Designing a minibinder for a Kandleria cAMP-binding domain

The surface this binder covers is mostly helical, with a long stretch of nonpolar side chains bordered by polar ones, and with strands and loops along its edge. It belongs to a Kandleria cAMP-binding domain of the kind found in CRP and in the regulatory subunits of cAMP-dependent protein kinases.

Target sequence: MIRIPDQYFKDFMSIGSQRVYKSSETIFHQADEADGVYLILSGRVRVFFVSTDGKELTFEVLKKGRIFGDHSFIDHAIRNVTIQAITDVTLVECSISKLTPLLHESEELMTLMFQHLSETSEHLMHQINRLVYYNSYQKVADLILMSSRYNTLSYSQQDIADCLGMNRVTVARVIQLLKKKRLIETGYGFIRILDRKKLKQFREEAKTIKKGEMKN

Starting binder sequence: LEPYLKELEDIKDTLLFFKNNGFPKDIVDRLLDKVSDSIDYIEELIEYRNNKKDSDDDDDDDDDDD

A model of the two together, with the target as the first chain:
């Protein structure tokens, strides 16, 4: 996923307001009126939807250099997700009226913003495909393949369970299988891919293990 | 699926804002086409699931409430 390079952080700070949140604090809720776009300077946030029965669907965990809340460009837009700090977080909140001129003045920032929108849409499509077509083995393998950077995914097993809407015990079981096949290794708070090609092949082979309930 | 559709629609609306506010039309239109295709895909999946639910009665109840 694209991130804003550190050299542009001061440009955002010059037009916006720095905000600090403690772990577990909410930056904004679903159904709030949209009022700004945020850049993460430090820490991590969780992006999730809350259903009417209180179940949470985590879309992504965002970290330093990531942008969120960009649908605020639309007048009277309503937030479709909740953003919650999962560590202590420092953000820059920018109004659309101040951000728009900055994007006009900097071709690189404009390009980064369009790349962000493009990658967000691709990420959503990957999540949809996992929801619709993938079994538990495929979901875990695909998340590791698609959300890793430099063959490393800095998610806990609980983070993986949240993002996939899966029971943590089931996630742990799949991870143990991937380790036994020497496709991944694990450490405290991370998963590393040992063989990307074989992990992709496992994803395809695992389809036949669970093929009985595709959209049915 | 409906929450994902809402997020894609927000991206589309953001791109429309950029198009109407003097950003490069060729880049914006290319992204709009991509996002619109994704929206169409999701709408078809939702419609297919709803029609299959009506005819087959073979779905996961909890997932359909979203």
């Amino acid at each position: 996923m694209i991130r804003i390079p550190d050299q542009y952080f001061k440009d955002f700070m010059s037009i916006g307001s720095q905000r600090v949140y403690k772990s577990s604090e909410t930056i904004f809720h679903q159904a709030d009126e949209a009022d700004g776009v945020y850049l993460i300077l430090s820490g991590r946030v969780r992006v999730f939807f809350v259903s009417t029965d209180g179940k949470e669907l985590t879309f992504e965990v965002l970290k330093k250099g990531r942008i969120f809340g960009d649908h605020s460009f639309i007048d009277h837009a309503i937030r479709n997700v909740t953003i919650q700090a999962i560590t202590d977080v420092t953000l820059v909140e920018c109004s659309i009226s101040k951000l728009t001129p900055l994007l006009h003045e900097s071709e690189e920032l404009m390009t980064l913003m369009f790349q962000h929108l493009s990658e967000t849409s691709e990420h959503l499509m990957h999540q949809i495909n996992r929801l619709v077509y993938y079994n538990s083995y495929q979901k875990v393998a695909d998340l590791i393949l698609m959300s890793s950077r430099y063959n490393t995914l800095s998610y806990s097993q609980q983070d993986i369970a949240d993002c996939l809407g899966m029971n943590r015990v089931t996630v742990a079981r799949v991870i143990q299988l991937l380790k036994k096949k020497r496709l991944i290794e694990t450490g405290y708070g991370f998963i590393r891919i040992l063989d990307r090609k074989k992990l992709k092949q496992f994803r395809e082979e695992a389809k036949t293990i669970k093929k009985g309930e595709m959209k049915n | 699926l409906e929450p994902y559709l809402k997020e894609l629609e927000d991206i589309k609306d953001t791109l429309l804002f950029f198009k109407n506010n003097g950003f490069p039309k060729d880049i914006v239109d290319r992204l709009l086409d991509k996002v619109s295709d994704s929206i169409d895909y999701i709408e078809e999946l939702i419609e297919y699931r709803n029609n299959k639910k009506d005819s087959d009665d073979d779905d996961d109840d909890d997932d359909d409430d979203d």

The binder has 66 residues, forming two helices, a connecting loop and an acidic tail. Its first helix runs from target F49 and F59, past L124 and L117, toward H104. Its second returns along target F114, M125 and V132.

All structures and outcomes here are computed, and none has been tested in the laboratory. Each mutant is made from and compared with the current lead, the best design so far, beginning with the starting binder. Mutations are always in the binder.

1. What does I11->L + F17->W + S38->Q do? In the first helix, I11 touches target L117, T120 and S121, and F17 touches target F73 and I96. In the second, S38 meets target M125.

Prediction: The mutant ranks far better and becomes the current lead, carrying all three mutations forward. W17 lies against target F73, I74 and T100 and hydrogen-bonds to the F73 backbone. Q38 keeps target M125 and hydrogen-bonds to S121, while L11 keeps target L117 and S121. Tryptophan's ring NH and glutamine's reach plausibly help, though no mutation is tested alone.

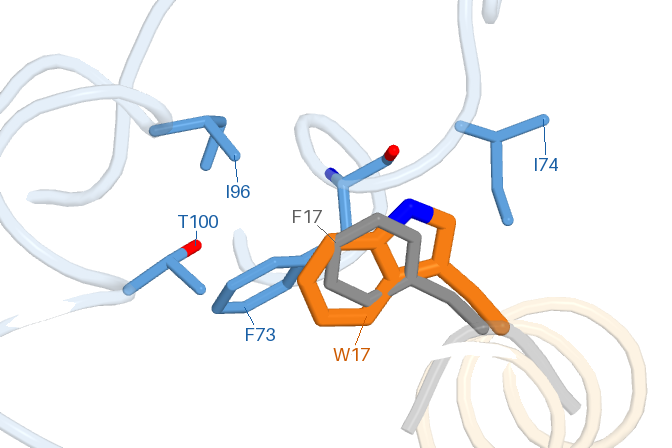
F17->W, with the old side chain in gray, the new one in orange and target F73, I74, I96 and T100 in blue. Dashes in these pictures mark polar contacts in a single prediction; the description keeps to bonds found in a majority of the models.

2. How does L1->F + L45->V fare? L1, at the start of the chain, touches target L131 and V132, while L45 in the second helix only grazes target I128, V132 and Y133.

Prediction: It ranks worse and is dropped. F1 meets target I128 and V132, V45 meets target V132 and Y133, and binder W17 loses target I74. With other contacts gained, the cause is unclear.

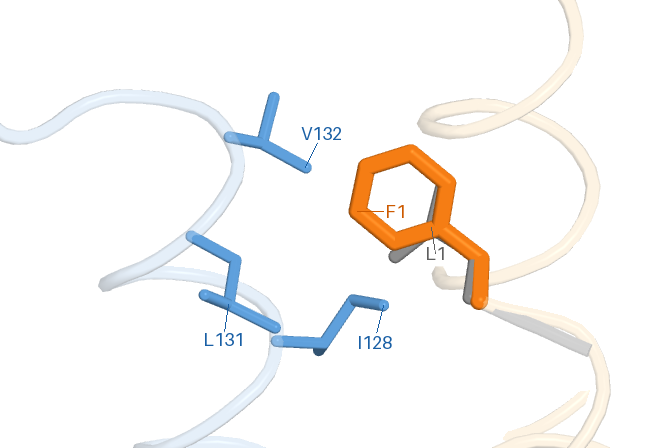
L1->F beside target I128, L131 and V132.

3. What follows from P3->Y + Y4->E + L11->F? In the first helix, P3 touches target F49 and L57; Y4 touches target L57, F59, L124, Q127 and I128; and L11 touches target L117 and S121.

Prediction: This ranks far worse, and the binder cannot be placed reliably. A charge on a nonpolar patch or crowding by the new rings could be responsible.

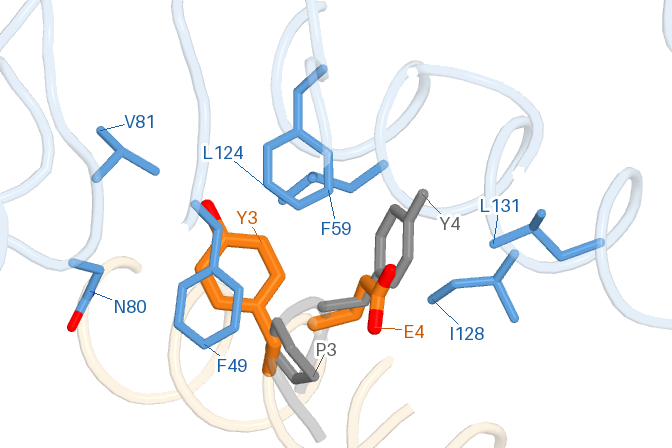
Y4->E and P3->Y near target F49, F59, L124 and I128.

4. What about Y4->K + L8->W + F23->L? Y4 covers the patch around target F59, and nearby L8 touches target S121 and L124. F23, in the connecting loop, nestles among target T100, L103, H104, M110 and F114.

Prediction: The mutant ranks far worse, with no dependable binding arrangement. It may suffer from losing aromatic packing at both ends of the site, or from the bulk of W8.

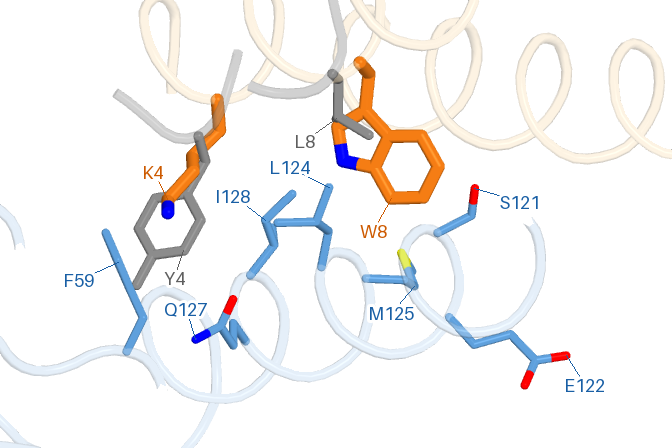
Y4->K and L8->W near target F59, S121, L124 and I128.

5. Where does L15->F + F23->M + P24->Q rank? L15 in the first helix brushes target L117. In the loop, F23 fills the pocket by target L103 and F114, and P24 rests on target M110.

Prediction: Far worse, and the binder's position becomes uncertain. Removing both a ring and a rigid proline may loosen the loop.

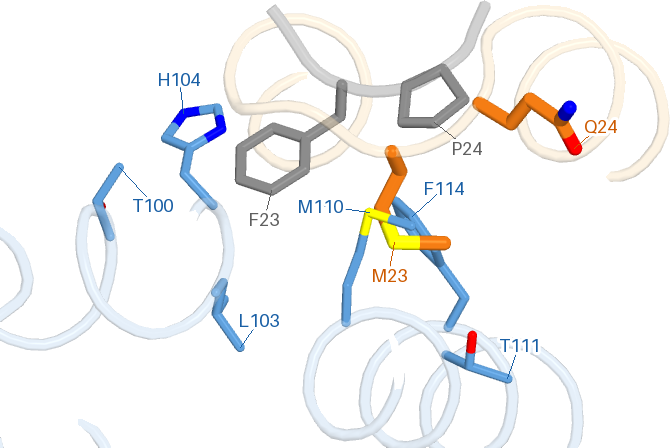
F23->M and P24->Q, overlaid on the earlier design's pose, with target L103, H104, M110 and F114.

6. What happens with P3->G + F18->Y + F23->N? P3 sits by target F49 and L57, and F23 in its pocket. F18, late in the first helix, contacts target F73, L103, F114 and L117.

Prediction: It ranks far worse, leaving no trustworthy contacts to inspect. Polar groups at positions 18 and 23 probably suit their oily surroundings poorly, and glycine may fray the helix.

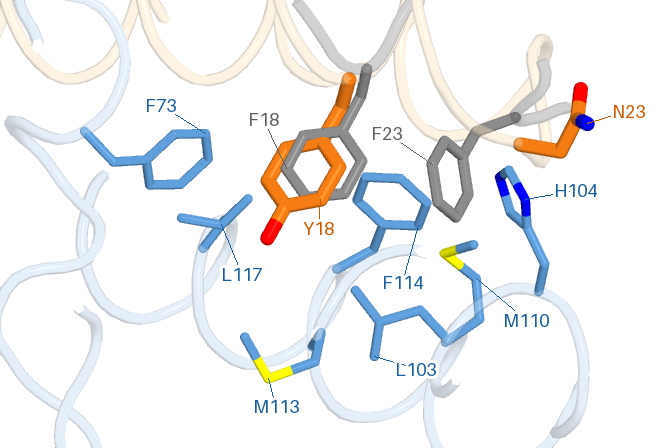
F18->Y and F23->N among target F73, L103, M110, F114 and L117.

7. How does Y4->E + Y41->L compare? Y4 spans target L57, F59, L124, Q127 and I128. Y41, in the second helix, touches target M125 and hydrogen-bonds to N129.

Prediction: It ranks about the same, so the current lead stays. E4 keeps target F59 and I128 and hydrogen-bonds to Q127, while L41 only skims target M125. Binder E7 gains a hydrogen bond to target N80. New polar contacts may offset lost packing, and Y4->E alone seems unlikely to explain mutant 3.

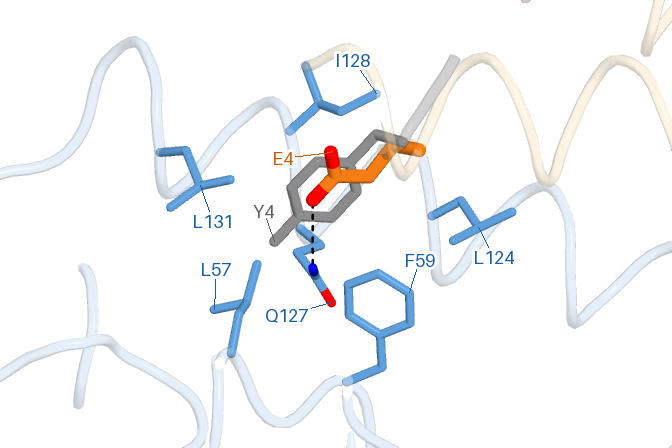
Y4->E with target L57, F59, L124, Q127 and I128.

8. What comes of K6->T + Q38->L? K6 in the first helix touches target N80. Q38 lies against target S121 and M125, hydrogen-bonding to the serine.

Prediction: The pair ranks far worse. Both new residues keep the same neighbors, but leucine cannot make the hydrogen bond. Binder L8 also loses target S121, and binder Y41 loses target M125. Covering the serine hydroxyl without a partner may be costly, although K6->T could contribute.

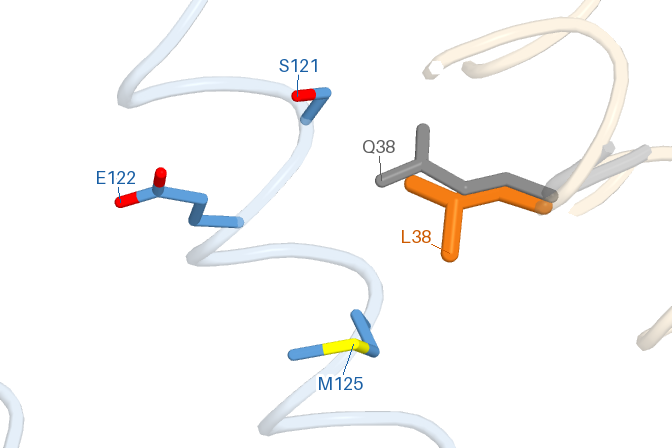
Q38->L beside target S121, E122 and M125.

9. What is the effect of F23->Y + K34->S? F23 occupies the pocket by target M110. K34, in the second helix, hydrogen-bonds to target S118 and forms a salt bridge with E122.

Prediction: The design ranks far worse and finds no convincing placement. The pocket may not accept a hydroxyl, and short, neutral serine cannot replace the salt bridge.

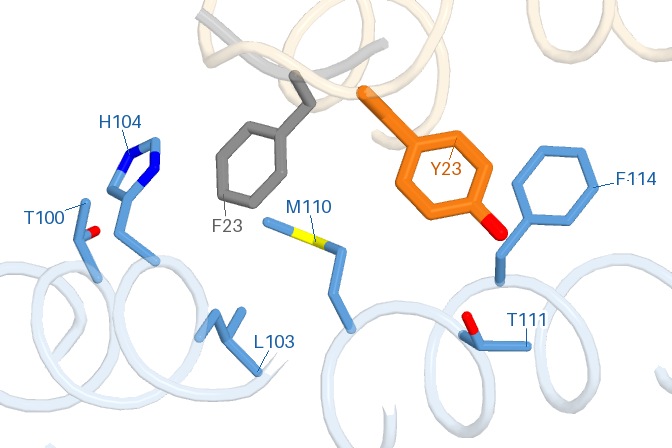
F23->Y among target T100, L103, H104, M110 and F114.

10. How does L11->Y + W17->L turn out? L11 touches target L117 and S121, while W17 meets target F73, I74 and T100 and bonds to the F73 backbone.

Prediction: It ranks far worse, with the complex poorly defined. Leucine lacks tryptophan's broad ring and NH donor, and tyrosine may be too large against the target helix.

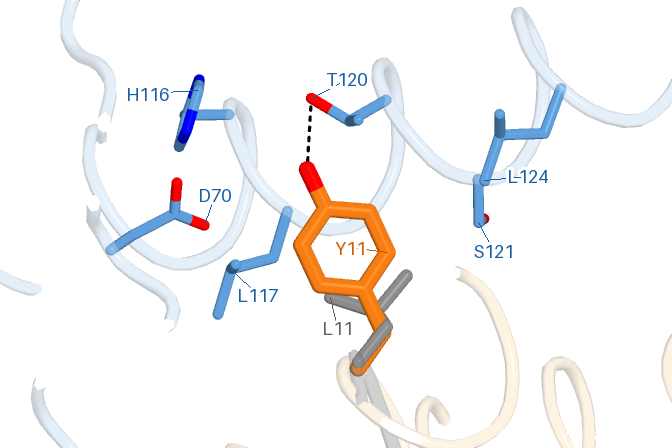
L11->Y near target D70, L117, T120, S121 and L124.

11. What does L8->N + D10->S change? L8 lies against target S121 and L124. D10, also in the first helix, touches target H71 and hydrogen-bonds to N80.

Prediction: This mutant ranks far worse. S10 preserves the aspartate's contacts, but N8 hardly reaches target S121 and L124. Lost nonpolar packing is a likely cause, though the missing charge may also matter.

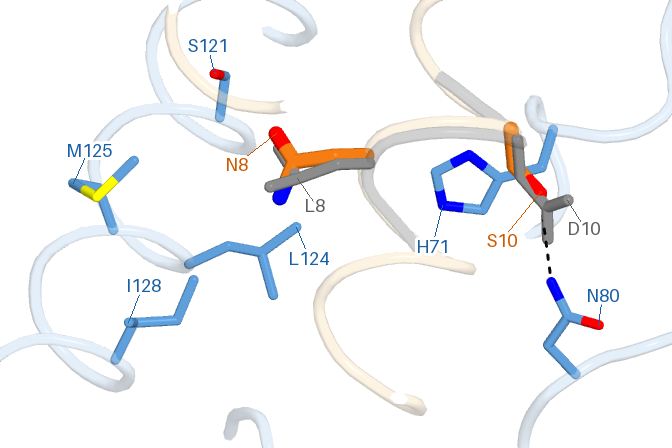
L8->N and D10->S with target H71, N80, S121 and L124.

12. Where does F23->M + K34->L land? F23 contacts the pocket around target L103 and F114, and K34 pairs with target S118 and E122.

Prediction: It ranks far worse, and no reliable interface emerges. Flexible methionine may substitute poorly for a flat ring, while leucine's side chain offers neither of lysine's polar interactions.

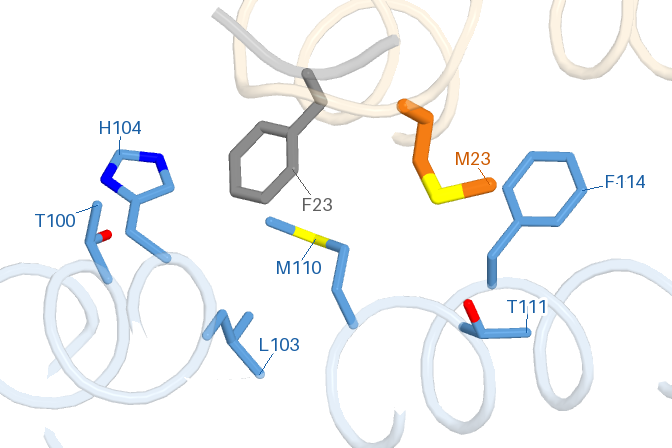
F23->M among target T100, L103, H104, M110 and F114.

13. What happens with P3->F + D64->F? P3 touches target F49 and L57, while D64 in the tail has no lasting contact with the target.

Prediction: The mutant ranks better, and both mutations pass into the current lead. F3 reaches target F49, F59, N80 and V81, and binder E7 gains a hydrogen bond to target N80. F64 still has no steady partner. Aromatic packing against the target's strands is therefore the likelier explanation, although the two mutations are not separated.

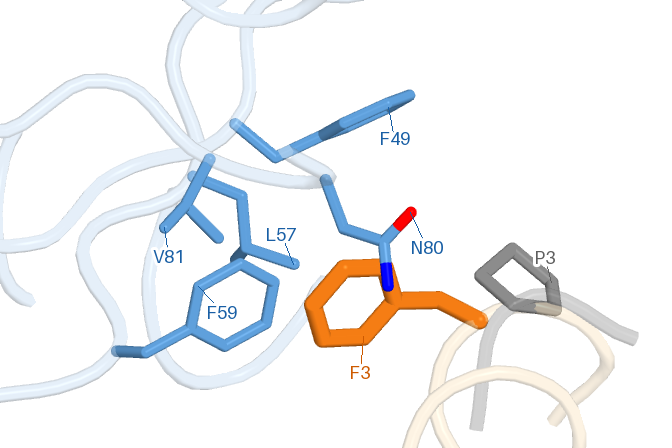
P3->F with target F49, L57, F59, N80 and V81.

14. How does D10->E + F23->L + D63->G fare? D10 touches target H71 and I74 and bonds to N80. F23 sits in its pocket, and D63 in the tail grazes target T170 and R173.

Prediction: The combination ranks far worse, without a credible docking position. Leucine may underfill the pocket, and the longer glutamate may fit poorly beside target N80.

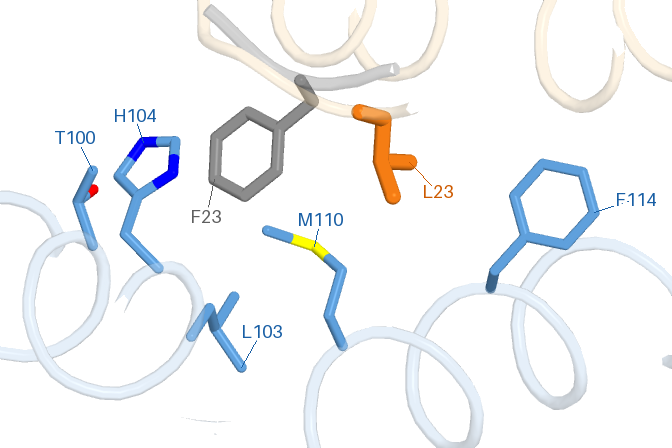
F23->L among target T100, L103, H104, M110 and F114.

15. What about T14->I + L15->F? Midway along the first helix, T14 touches target F73 and L117, and L15 just reaches target L117.

Prediction: The ranking is essentially unchanged, and neither mutation is kept. I14 contacts target D70, F73, I74 and L117, and F15 settles against target L117, while binder L31 loses target S118. There seems to be room for more bulk here, but little reward.

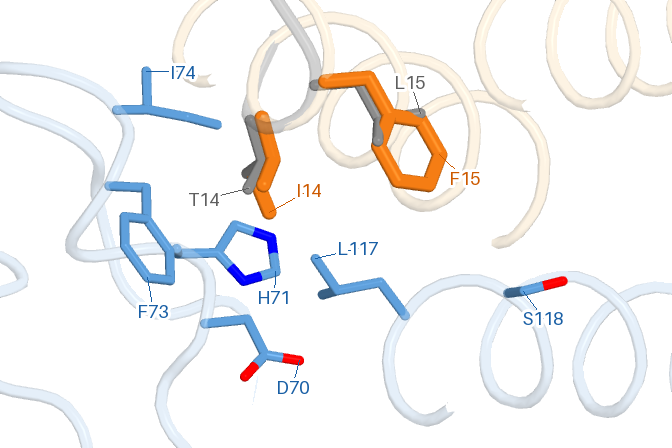
T14->I and L15->F near target D70, F73, I74 and L117.

16. How does L1->F + F23->M compare? L1 now only brushes target I128 and V132, while F23 contacts target T100, L103, H104, M110 and F114.

Prediction: It ranks far worse. F1 rests on target I128 and V132. M23 retains target M110 and F114 but loses T100, L103 and H104, suggesting a partly empty pocket. L1->F, also present in mutant 2, may share the blame.

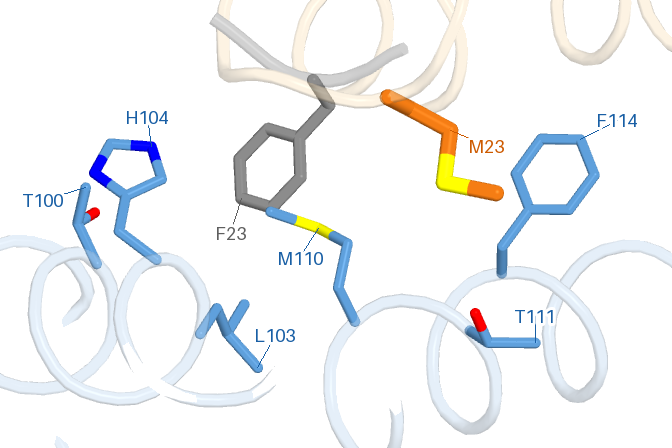
F23->M with target T100, L103, H104, M110 and F114.

17. What follows from P24->L + D59->Y? P24 in the loop touches target M110, and D59 in the tail has no consistent partner.

Prediction: The mutant ranks far worse. L24 adds contact with target F114, and Y59 finds no steady contact. Elsewhere, binder L8 loses its packing against target S121, and binder Q38 its hydrogen bond to that serine. Proline may hold the loop in a shape that aligns both helices, though a tail effect cannot be excluded.

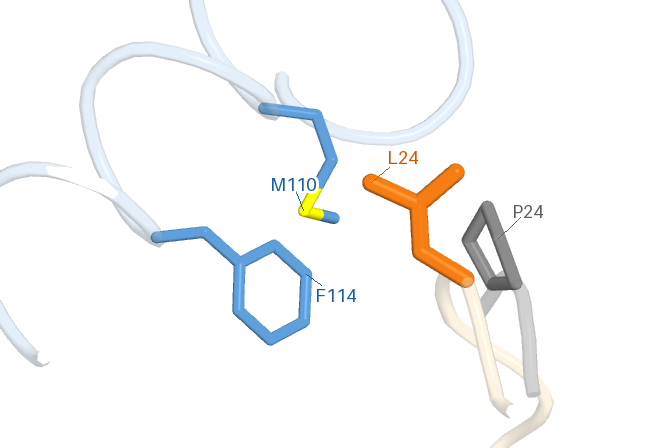
P24->L beside target M110 and F114.

The best design overall is mutant 13, which ranks far better than the start and has a confidently predicted interface. It carries P3->F + I11->L + F17->W + S38->Q + D64->F.

Final sequence: LEFYLKELEDLKDTLLWFKNNGFPKDIVDRLLDKVSDQIDYIEELIEYRNNKKDSDDDDDDDDFDD

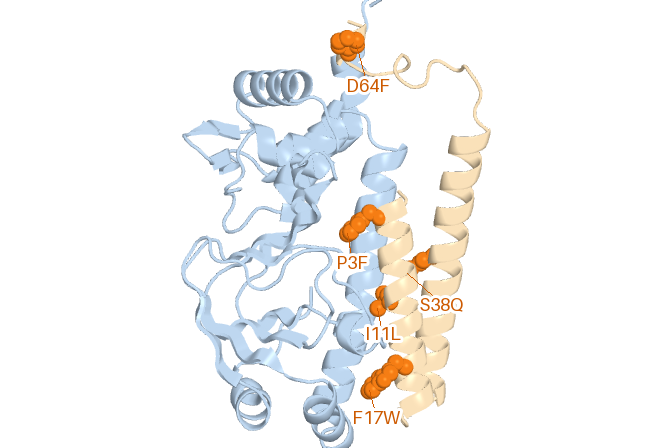
The final complex, with the target in pale blue, the binder in pale orange and side chains that differ from the start as orange spheres.

For this target, the predictions favor a continuous nonpolar binder face with aromatic residues at both ends. At one end, binder F3 covers target F49 and F59. At the other, binder W17 bonds to the target F73 backbone, while binder F18 and F23 press against target L103 and F114. Between them, medium-sized aliphatic side chains at binder positions 8 and 11 suit target L124 and L117.

The favored designs also supply polar partners: binder Q38 for target S121, binder K34 for target S118 and E122, and binder E7 and D10 for target N80. Binder positions 4, 14, 15 and 41 appear more tolerant, and the tail makes no firm contact.

The predictions argue most consistently against replacing binder F23, since every mutant lacking it ranks far worse. They also disfavor removing P24 or W17, placing rings at 1, 8 or 11, making 8 or 18 more polar, and giving up the polar side chains at 34 and 38. Because mutations always come in groups here, each of these preferences is an inference.